The target was a cupin domain-containing protein from Actinomycetota, with the sequence: MNVDDVIEMLGLEPLPQEGGMWTQTWRDERSSAIYFVMRPGDFSALHRLPGPELWHHYAGAAVEMLLLAPDGTVSRPVLGDDLARGQRPMVAVPAGVWMAATTTGDWSLTGATLAPAYQDDDLDMGDPDELTEAYPEAAADIARFTRGPA

The starting design was a 64-residue minibinder, with the sequence: MEYTEKQVRNVTNYMKYFRYQMAAEGIDDLAGIDFDELTVEEQLEIARKYDPELAEFLEKILRR

Folding the sequences together gives this model.
């Protein structure tokens, strides 16, 4: 099964305000969840939310993540199923942490769960210049995650 | 057009990310542009010129 089949079968569409392909799978007053597909060339713009975002790996290649915490901490978890290599199938991104993600292969199928449920006014897109100044050790990764594939 | 401050900031930051993407592909056409000084409509015109799919996406987020 190729990624075009996944996109069609799941009814995915371009994600507003971020890269990739998505659809909402669940929503009520307490939480929301999506499918999210990334391909090479789907950039993952740095964003943050006022609540936690739980990322889930479902299929395809592992996903590299870049997390920029308010205390200055930079981390690079890998969302995937190769536990022996330190990958984890679920990564929780705390509220207020800037996050970006990119696939490491031909495609990745992920999900994201938000509690409380996603609202458009919650999304804060990061200014890449300001974030490079605030997190100088992550400057190369900020550039890489905003470039897409070379 | 009446856009919220957050809508304007998000569009501008998407255009800054797009400039990084173009530069990584060796296209410097957007270098030196101060997106913070452009109107949303000016930014959409740039997006339409270089990436019509991005422009359509930005238009959708502005209509919320």
């Amino acid at each position: 099964m190729n990624v075009d089949d996944v996109i069609e079968m799941l009814g995915l569409e371009p994600l507003p305000q971020e890269g990739g392909m998505w659809t909402q799978t669940w929503r009520d007053e307490r939480s929301s969840a999506i499918y999210f597909v990334m391909r090479p060339g789907d950039f993952s713009a740095l964003h943050r939310l006022p609540g936690p975002e739980l990322w889930h790996h479902y299929a395809g290649a592992a996903v590299e993540m870049l997390l920029l915490a308010p205390d200055g901490t930079v981390s690079r978890p890998v969302l995937g199923d190769d536990l022996a290599r330190g990958q984890r199938p679920m990564v929780a991104v705390p509220a207020g942490v800037w996050m970006a993600a990119t696939t490491t292969g031909d495609w990745s199928l992920t999900g994201a769960t938000l509690a409380p449920a996603y609202q458009d006014d919650d999304l804060d897109m990061g200014d890449p210049d300001e974030l490079t100044e605030a997190y100088p050790e992550a400057a190369a990764d900020i550039a890489r995650f905003t470039r897409g594939p070379a | 057009m009446e856009y919220t401050e957050k809508q304007v900031r998000n569009v501008t930051n998407y255009m800054k990310y797009f400039r990084y993407q173009m530069a990584a592909e060796g296209i410097d056409d957007l270098a030196g542009i101060d997106f913070d000084e452009l109107t949303v409509e000016e930014q959409l015109e740039i997006a339409r010129k270089y990436d019509p799919e991005l422009a359509e996406f930005l238009e959708k987020i502005l209509r919320r």

The target site comprised an acidic stretch from Asp120 to Asp129, interspersed with the nonpolar Leu123, Met125 and Pro128, together with C-terminal residues from Ala143 onward and the loops around Gln17 and Leu46. All structures and changes in binding described here were predicted computationally, and none was measured experimentally. Each candidate was made by substituting binder residues in the working design, the best sequence up to that point, and was compared with it.

The first candidate carried Asn10→Ala, Lys16→Arg and Tyr17→Glu, all in helix 1. The original residues had no assignable contacts, since the starting design could not be placed reliably on the target. The modelled interaction became weaker. Placement remained uncertain, leaving no structural explanation.

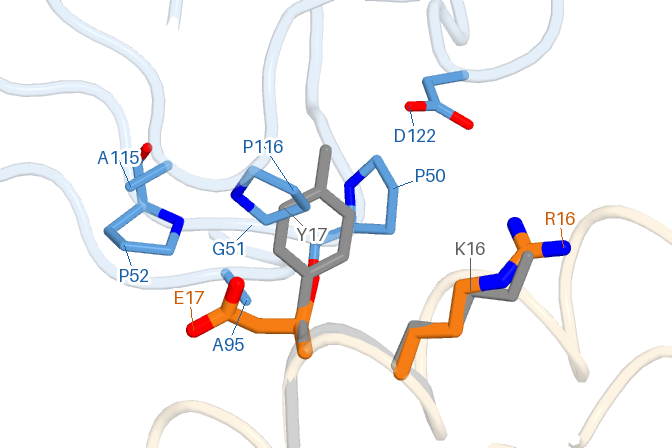
Tyr17→Glu and Lys16→Arg near target Pro50, Pro52 and Asp122, with the old binder laid onto the new pose (old side chains gray, new ones orange, target residues blue). Dashes in these pictures mark polar contacts in a single prediction; only those that persist from model to model count as bonds in the text.

Asn10→Thr, Asn13→Ser and Tyr17→Lys next put small hydroxyl groups and a positive charge at helix 1 positions with no known partners. This gave a weaker modelled interaction than the starting design, and again no dependable binding mode emerged to interpret.

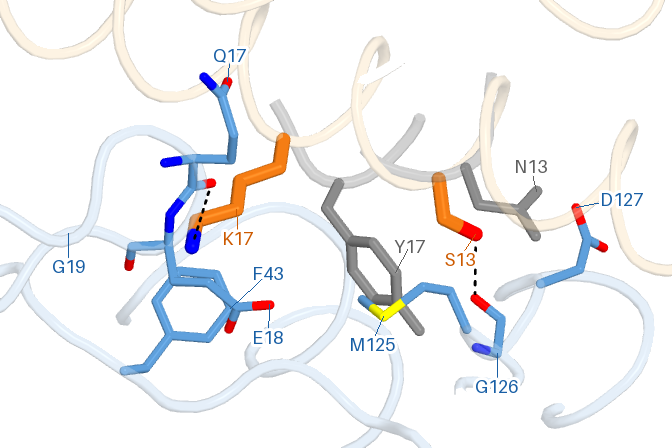
Tyr17→Lys and Asn13→Ser, shown with target Gln17, Phe43 and Met125 to Asp127.

The third candidate combined Tyr14→Asn, Tyr20→Trp and Ala24→Gln, likewise replacing helix 1 residues whose contacts were undefined. The modelled interaction weakened. With the binder still unplaced, the effects of removing one ring and enlarging another could not be traced.

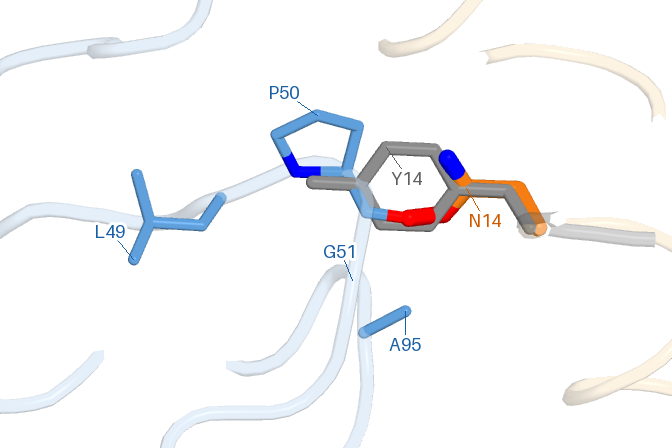
Tyr14→Asn near target Leu49, Pro50 and Ala95, with the old binder laid onto the new pose.

Tyr14→Phe, Tyr20→Arg and Gln21→Tyr altered the same part of helix 1, where no partners had been established. The modelled interaction became far stronger, and this became the working design. In the resulting pose, binder Phe14 lay against target Phe43 and Met125, and binder Tyr21 against target Phe43 and Arg147. Binder Arg20 met target Pro128 and Gly148, formed a salt bridge with Asp129 and hydrogen-bonded to Thr146. A long cationic side chain plausibly suited this acidic region while the rings covered nonpolar surface, although their contributions were not separated.

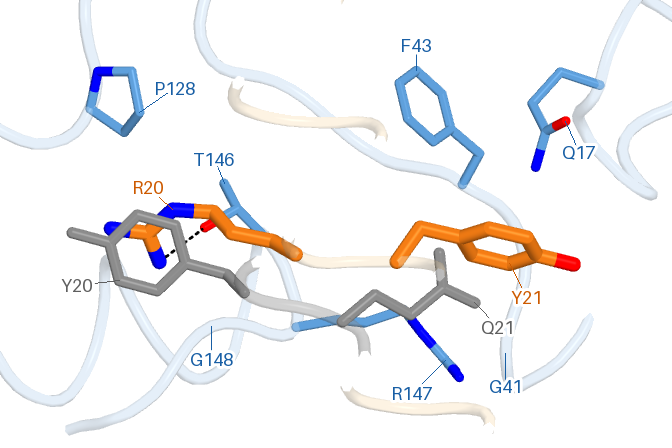
Tyr20→Arg and Gln21→Tyr, shown with target Phe43, Pro128 and Thr146 to Gly148.

The fifth candidate carried Asn10→Gln, Asn13→Val and Arg64→Thr. Both asparagines had hydrogen-bonded to the backbone of target Met125, with Asn10 also reaching target Leu123, whereas the binder's terminal Arg64 had no consistent partner. The modelled interaction was much weaker. The binder no longer adopted a reliable pose, and the earlier contacts alone did not identify the cause.

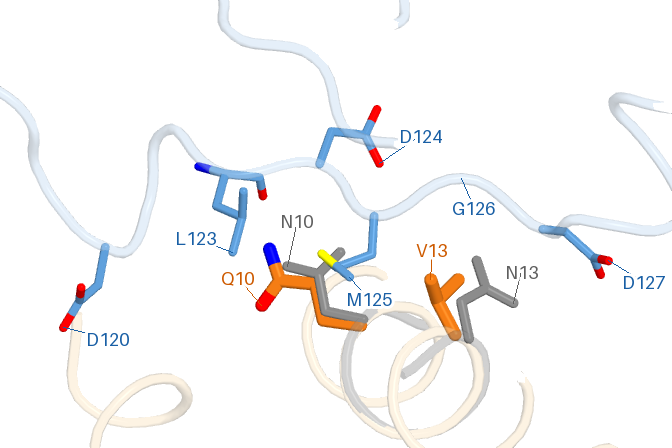
Asn13→Val and Asn10→Gln beside target Leu123 to Asp127, with the candidate laid onto the earlier pose.

Arg9→Gln, Phe18→Tyr and Glu53→Lys followed. Binder Arg9 had formed a salt bridge with target Asp124, Phe18 had rested on target Phe43, and Glu53, in helix 3, on target Pro16. A large weakening of the modelled interaction resulted. The new Gln9 and Tyr18 lacked persistent contacts, and Lys53 only grazed target Pro14 and Pro16. Binder Ile61 gained contact with target Asp120, but binder Tyr21, Ala24 and Glu25 all lost target Arg147, suggesting a broader shift of the interface.

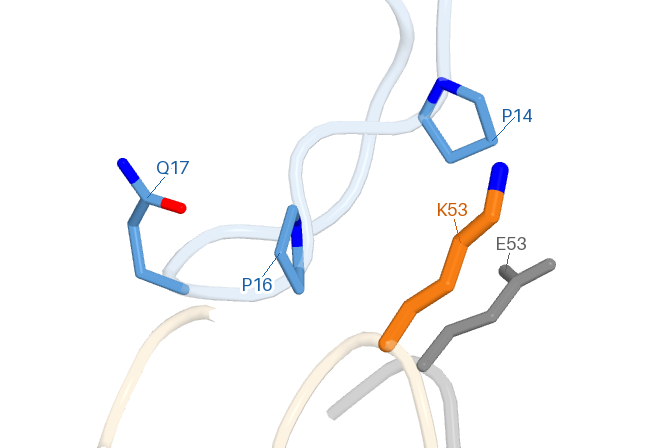
Glu53→Lys, shown with target Pro14, Pro16 and Gln17.

The seventh candidate paired Val8→Ala, at a position without a regular partner, with Asn10→Gln, where the asparagine had bonded to the backbone of target Leu123 and Met125. The modelled interaction weakened sharply. Yet Gln10 kept those bonds, while packing against target Asp124 instead of Met125. Binder Lys6 lost its packing with target Asp124, and binder Tyr17 with target Leu46, while contacts along the target's C-terminus were rearranged. These changes did not readily explain so large an effect.

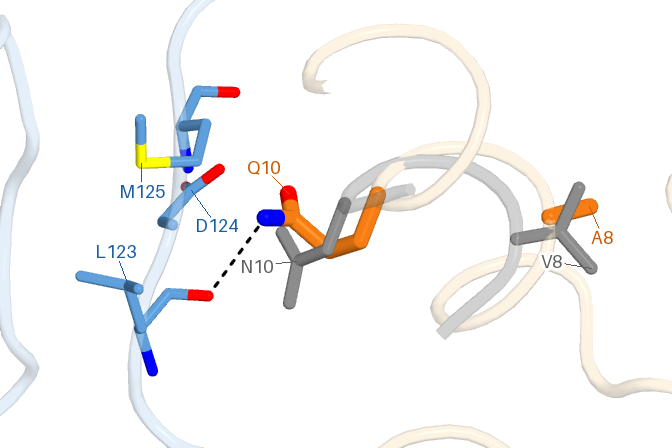
Asn10→Gln and Val8→Ala, shown with target Leu123, Asp124 and Met125.

Asn10→Gln and Asn13→Val were then combined, replacing both asparagines that bonded to the backbone of target Met125. The modelled interaction grew stronger, and the pair was carried forward. Binder Gln10 hydrogen-bonded to target Asp124 and the Met125 backbone, while Val13 covered target Met125, Gly126 and Asp127, apparently needing no hydrogen bond there. Binder Lys16 gained a salt bridge to target Asp129, and binder Tyr17 exchanged packing with target Phe43, Ala45 and Leu46 for Arg147. The fifth candidate differed only by Arg64→Thr, which implicated that substitution in its decline, despite the arginine's earlier lack of a partner.

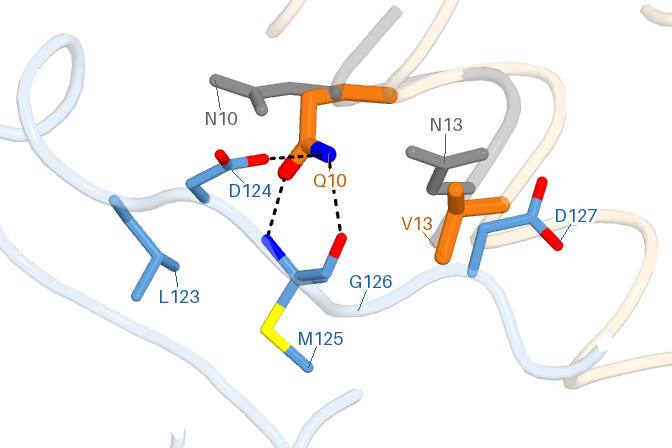
Asn10→Gln and Asn13→Val, shown with target Leu123 to Asp127.

The ninth candidate introduced Gln10→Met and Leu54→Ala. The glutamine had bonded to target Asp124 and Met125, and the leucine, in helix 3, had leaned on target Gln17. The modelled interaction became far weaker. Neither replacement held a contact, and binder Lys6 lost its hold on target Asp122 to Asp124, although binder Arg9 found new partners. Methionine lacks the amide's hydrogen bonding and alanine the leucine's reach, so either could have been responsible.

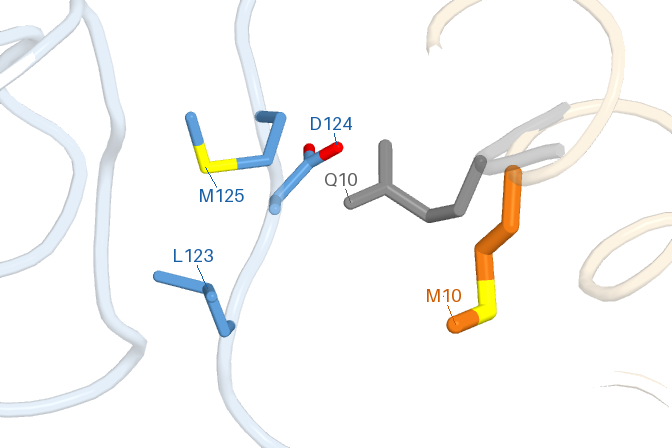
Gln10→Met, shown with target Leu123, Asp124 and Met125.

Val8→Ala, Phe14→Tyr and Glu53→Arg came next. Binder Val8 had made no lasting contact, Phe14 had lain against target Met125, and Glu53 had only brushed target Gln17. A stronger modelled interaction made this the working design. The replacements kept essentially the same contacts, while binder Lys6 and Arg9 lost theirs with target Asp124, so the contacts did not explain the gain. Charge reversal at position 53 may have suited the acidic target, but it was not examined alone.

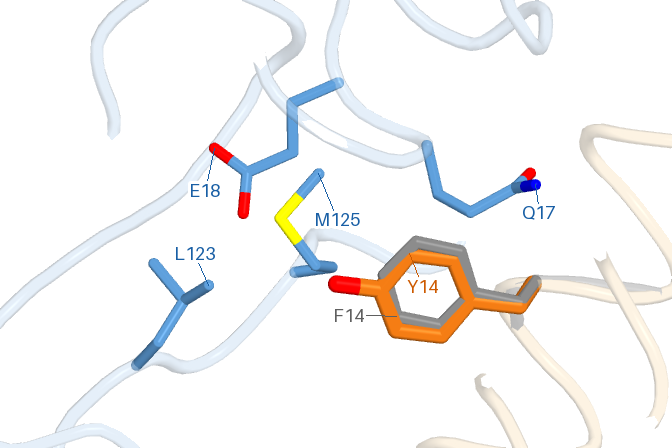
Phe14→Tyr, shown with target Gln17, Glu18, Leu123 and Met125.

The eleventh candidate carried Tyr14→Phe, Lys16→Val and Arg64→Ile. The tyrosine had touched target Met125, the lysine had formed salt bridges with target Asp127 and Asp129, and the arginine had by now paired with target Asp120. The modelled interaction was greatly weakened, and no trustworthy pose remained. Since phenylalanine had been accommodated at position 14 earlier, removal of the positive charges was the likelier cause.

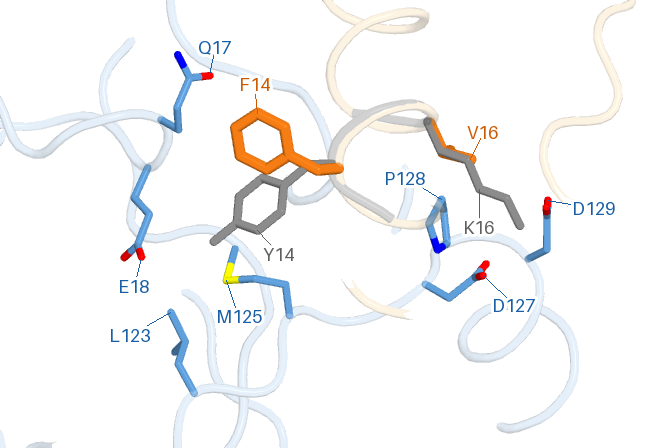
Tyr14→Phe and Lys16→Val near target Met125, Asp127 and Asp129, with the candidate laid onto the earlier pose.

Tyr17→Phe and Arg20→His were examined together. Binder Tyr17 had sat among target Met125, Gly126, Pro128, Thr146 and Arg147, hydrogen-bonding to the backbone of Leu46 and Gly126. Binder Arg20 had bonded to target Ala143 and Thr146. The result was a far weaker modelled interaction, without a defined placement. Phenylalanine lacks the hydroxyl, and histidine is shorter than arginine and mostly neutral, so lost hydrogen bonds offered a plausible explanation.

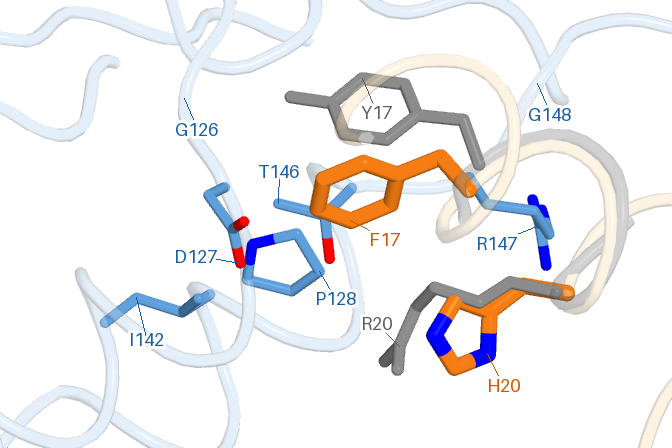
Tyr17→Phe and Arg20→His near target Gly126, Pro128 and Thr146, with the candidate laid onto the earlier pose.

The thirteenth candidate combined Lys6→Tyr, Tyr17→Asp and Phe57→His. The lysine had bonded to the backbone of target Asp121 and Leu123, the tyrosine had bridged the target's acidic stretch and C-terminus, and the phenylalanine, in helix 3, had covered target Gln17. The modelled interaction weakened markedly, and the pose became uncertain. Aspartate probably left a gap and brought negative charge to an acidic surface, though the other substitutions may have contributed.

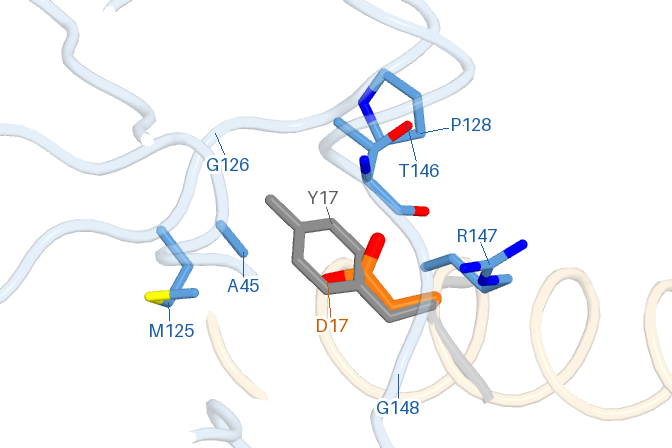
Tyr17→Asp near target Met125, Pro128 and Arg147, with the candidate laid onto the earlier pose.

Tyr14→Lys and Lys16→Arg replaced the ring on target Met125 and the lysine paired with target Asp127 and Asp129. Together they made the modelled interaction much weaker, and no new contacts could be assigned. As arginine preserved the charge, loss of the aromatic ring seemed the more probable cause, although Lys16→Arg had also appeared in the first candidate and could not be assumed harmless.

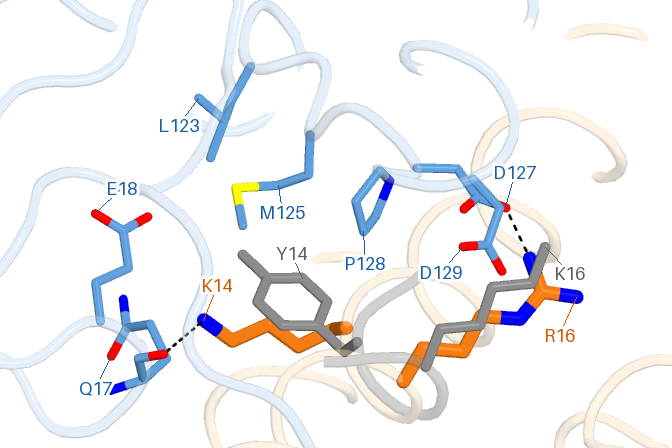
Tyr14→Lys and Lys16→Arg, shown with target Leu123, Met125, Asp127 and Asp129.

The fifteenth candidate carried Arg20→Ala and Phe57→Lys. The arginine had engaged target Pro128, Ala143, Thr146 and Arg147, and the phenylalanine had rested on target Gln17. The modelled interaction proved far weaker, and the binder could not be positioned reliably. Alanine could supply neither the reach nor the side-chain hydrogen bonds of arginine, a likely cost that was confounded with the loss of the helix 3 ring.

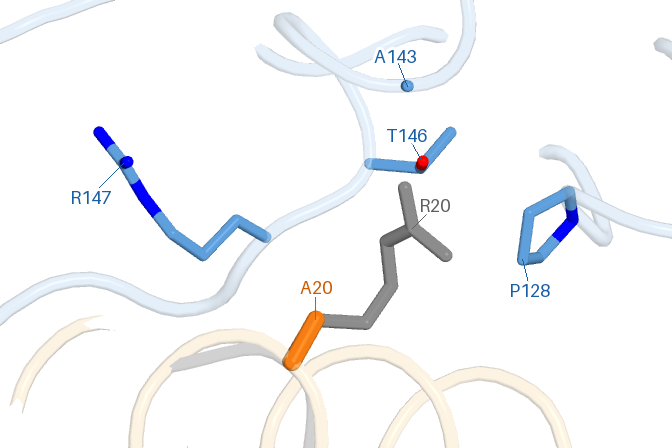
Arg20→Ala near target Pro128, Ala143, Thr146 and Arg147, with the candidate laid onto the earlier pose.

Lys6→Val and Arg64→Lys altered the lysine bonded to the backbone of target Asp121 and Leu123, and the arginine that both packed and paired with target Asp120. The modelled interaction became much weaker. Binder Val6 had no stable partner, while Lys64 retained the salt bridge without the packing. The lost backbone bonds were a likely cause, though charge alone may also have been insufficient at position 64.

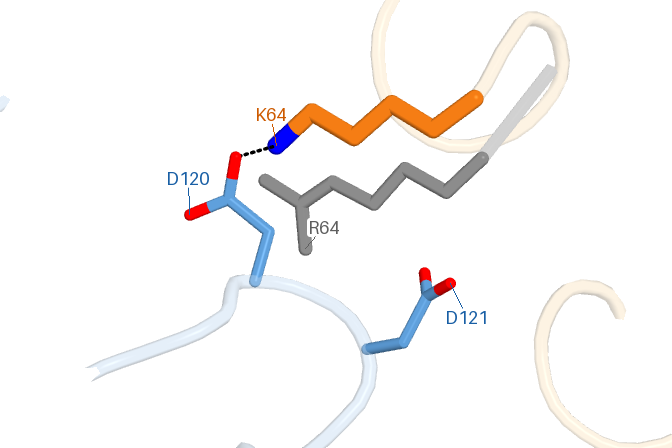
Arg64→Lys, shown with target Asp120 and Asp121.

The best design overall was the tenth candidate, whose modelled interaction was far stronger than that of the start and whose interface was confidently predicted. It had accumulated Val8→Ala, Asn10→Gln, Asn13→Val, Tyr20→Arg, Gln21→Tyr and Glu53→Arg, with position 14 restored to tyrosine.

Its sequence was: MEYTEKQARQVTVYMKYFRRYMAAEGIDDLAGIDFDELTVEEQLEIARKYDPRLAEFLEKILRR

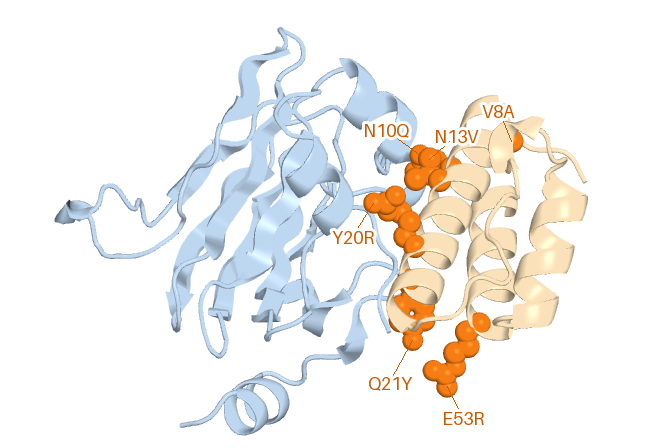
The final complex, with the target pale blue, the binder pale orange and side chains differing from the start as orange spheres.

Taken together, the predictions favored a binder whose first helix lay along the target's acidic stretch and reached its C-terminus. Binder Tyr17 and Arg20 formed the centre, combining packing with hydrogen bonds to the target backbone, and binder Tyr21 extended it over target Gly148 to Ala150. Around target Met125, the favored binder residues were an amide at position 10, a compact valine at 13 alongside Gln10, and an aromatic ring at 14. Binder Lys6, Lys16 and Arg64 supplied hydrogen bonds or salt bridges along the acidic stretch, while the bulky nonpolar Leu54 and Phe57 covered target Gln17. Because substitutions were made in groups, these preferences remained largely inferences. The predictions disfavored candidates that replaced those basic residues, shortened or added polarity to those helix 3 side chains, or removed the hydrogen-bonding groups of Gln10, Tyr17 and Arg20.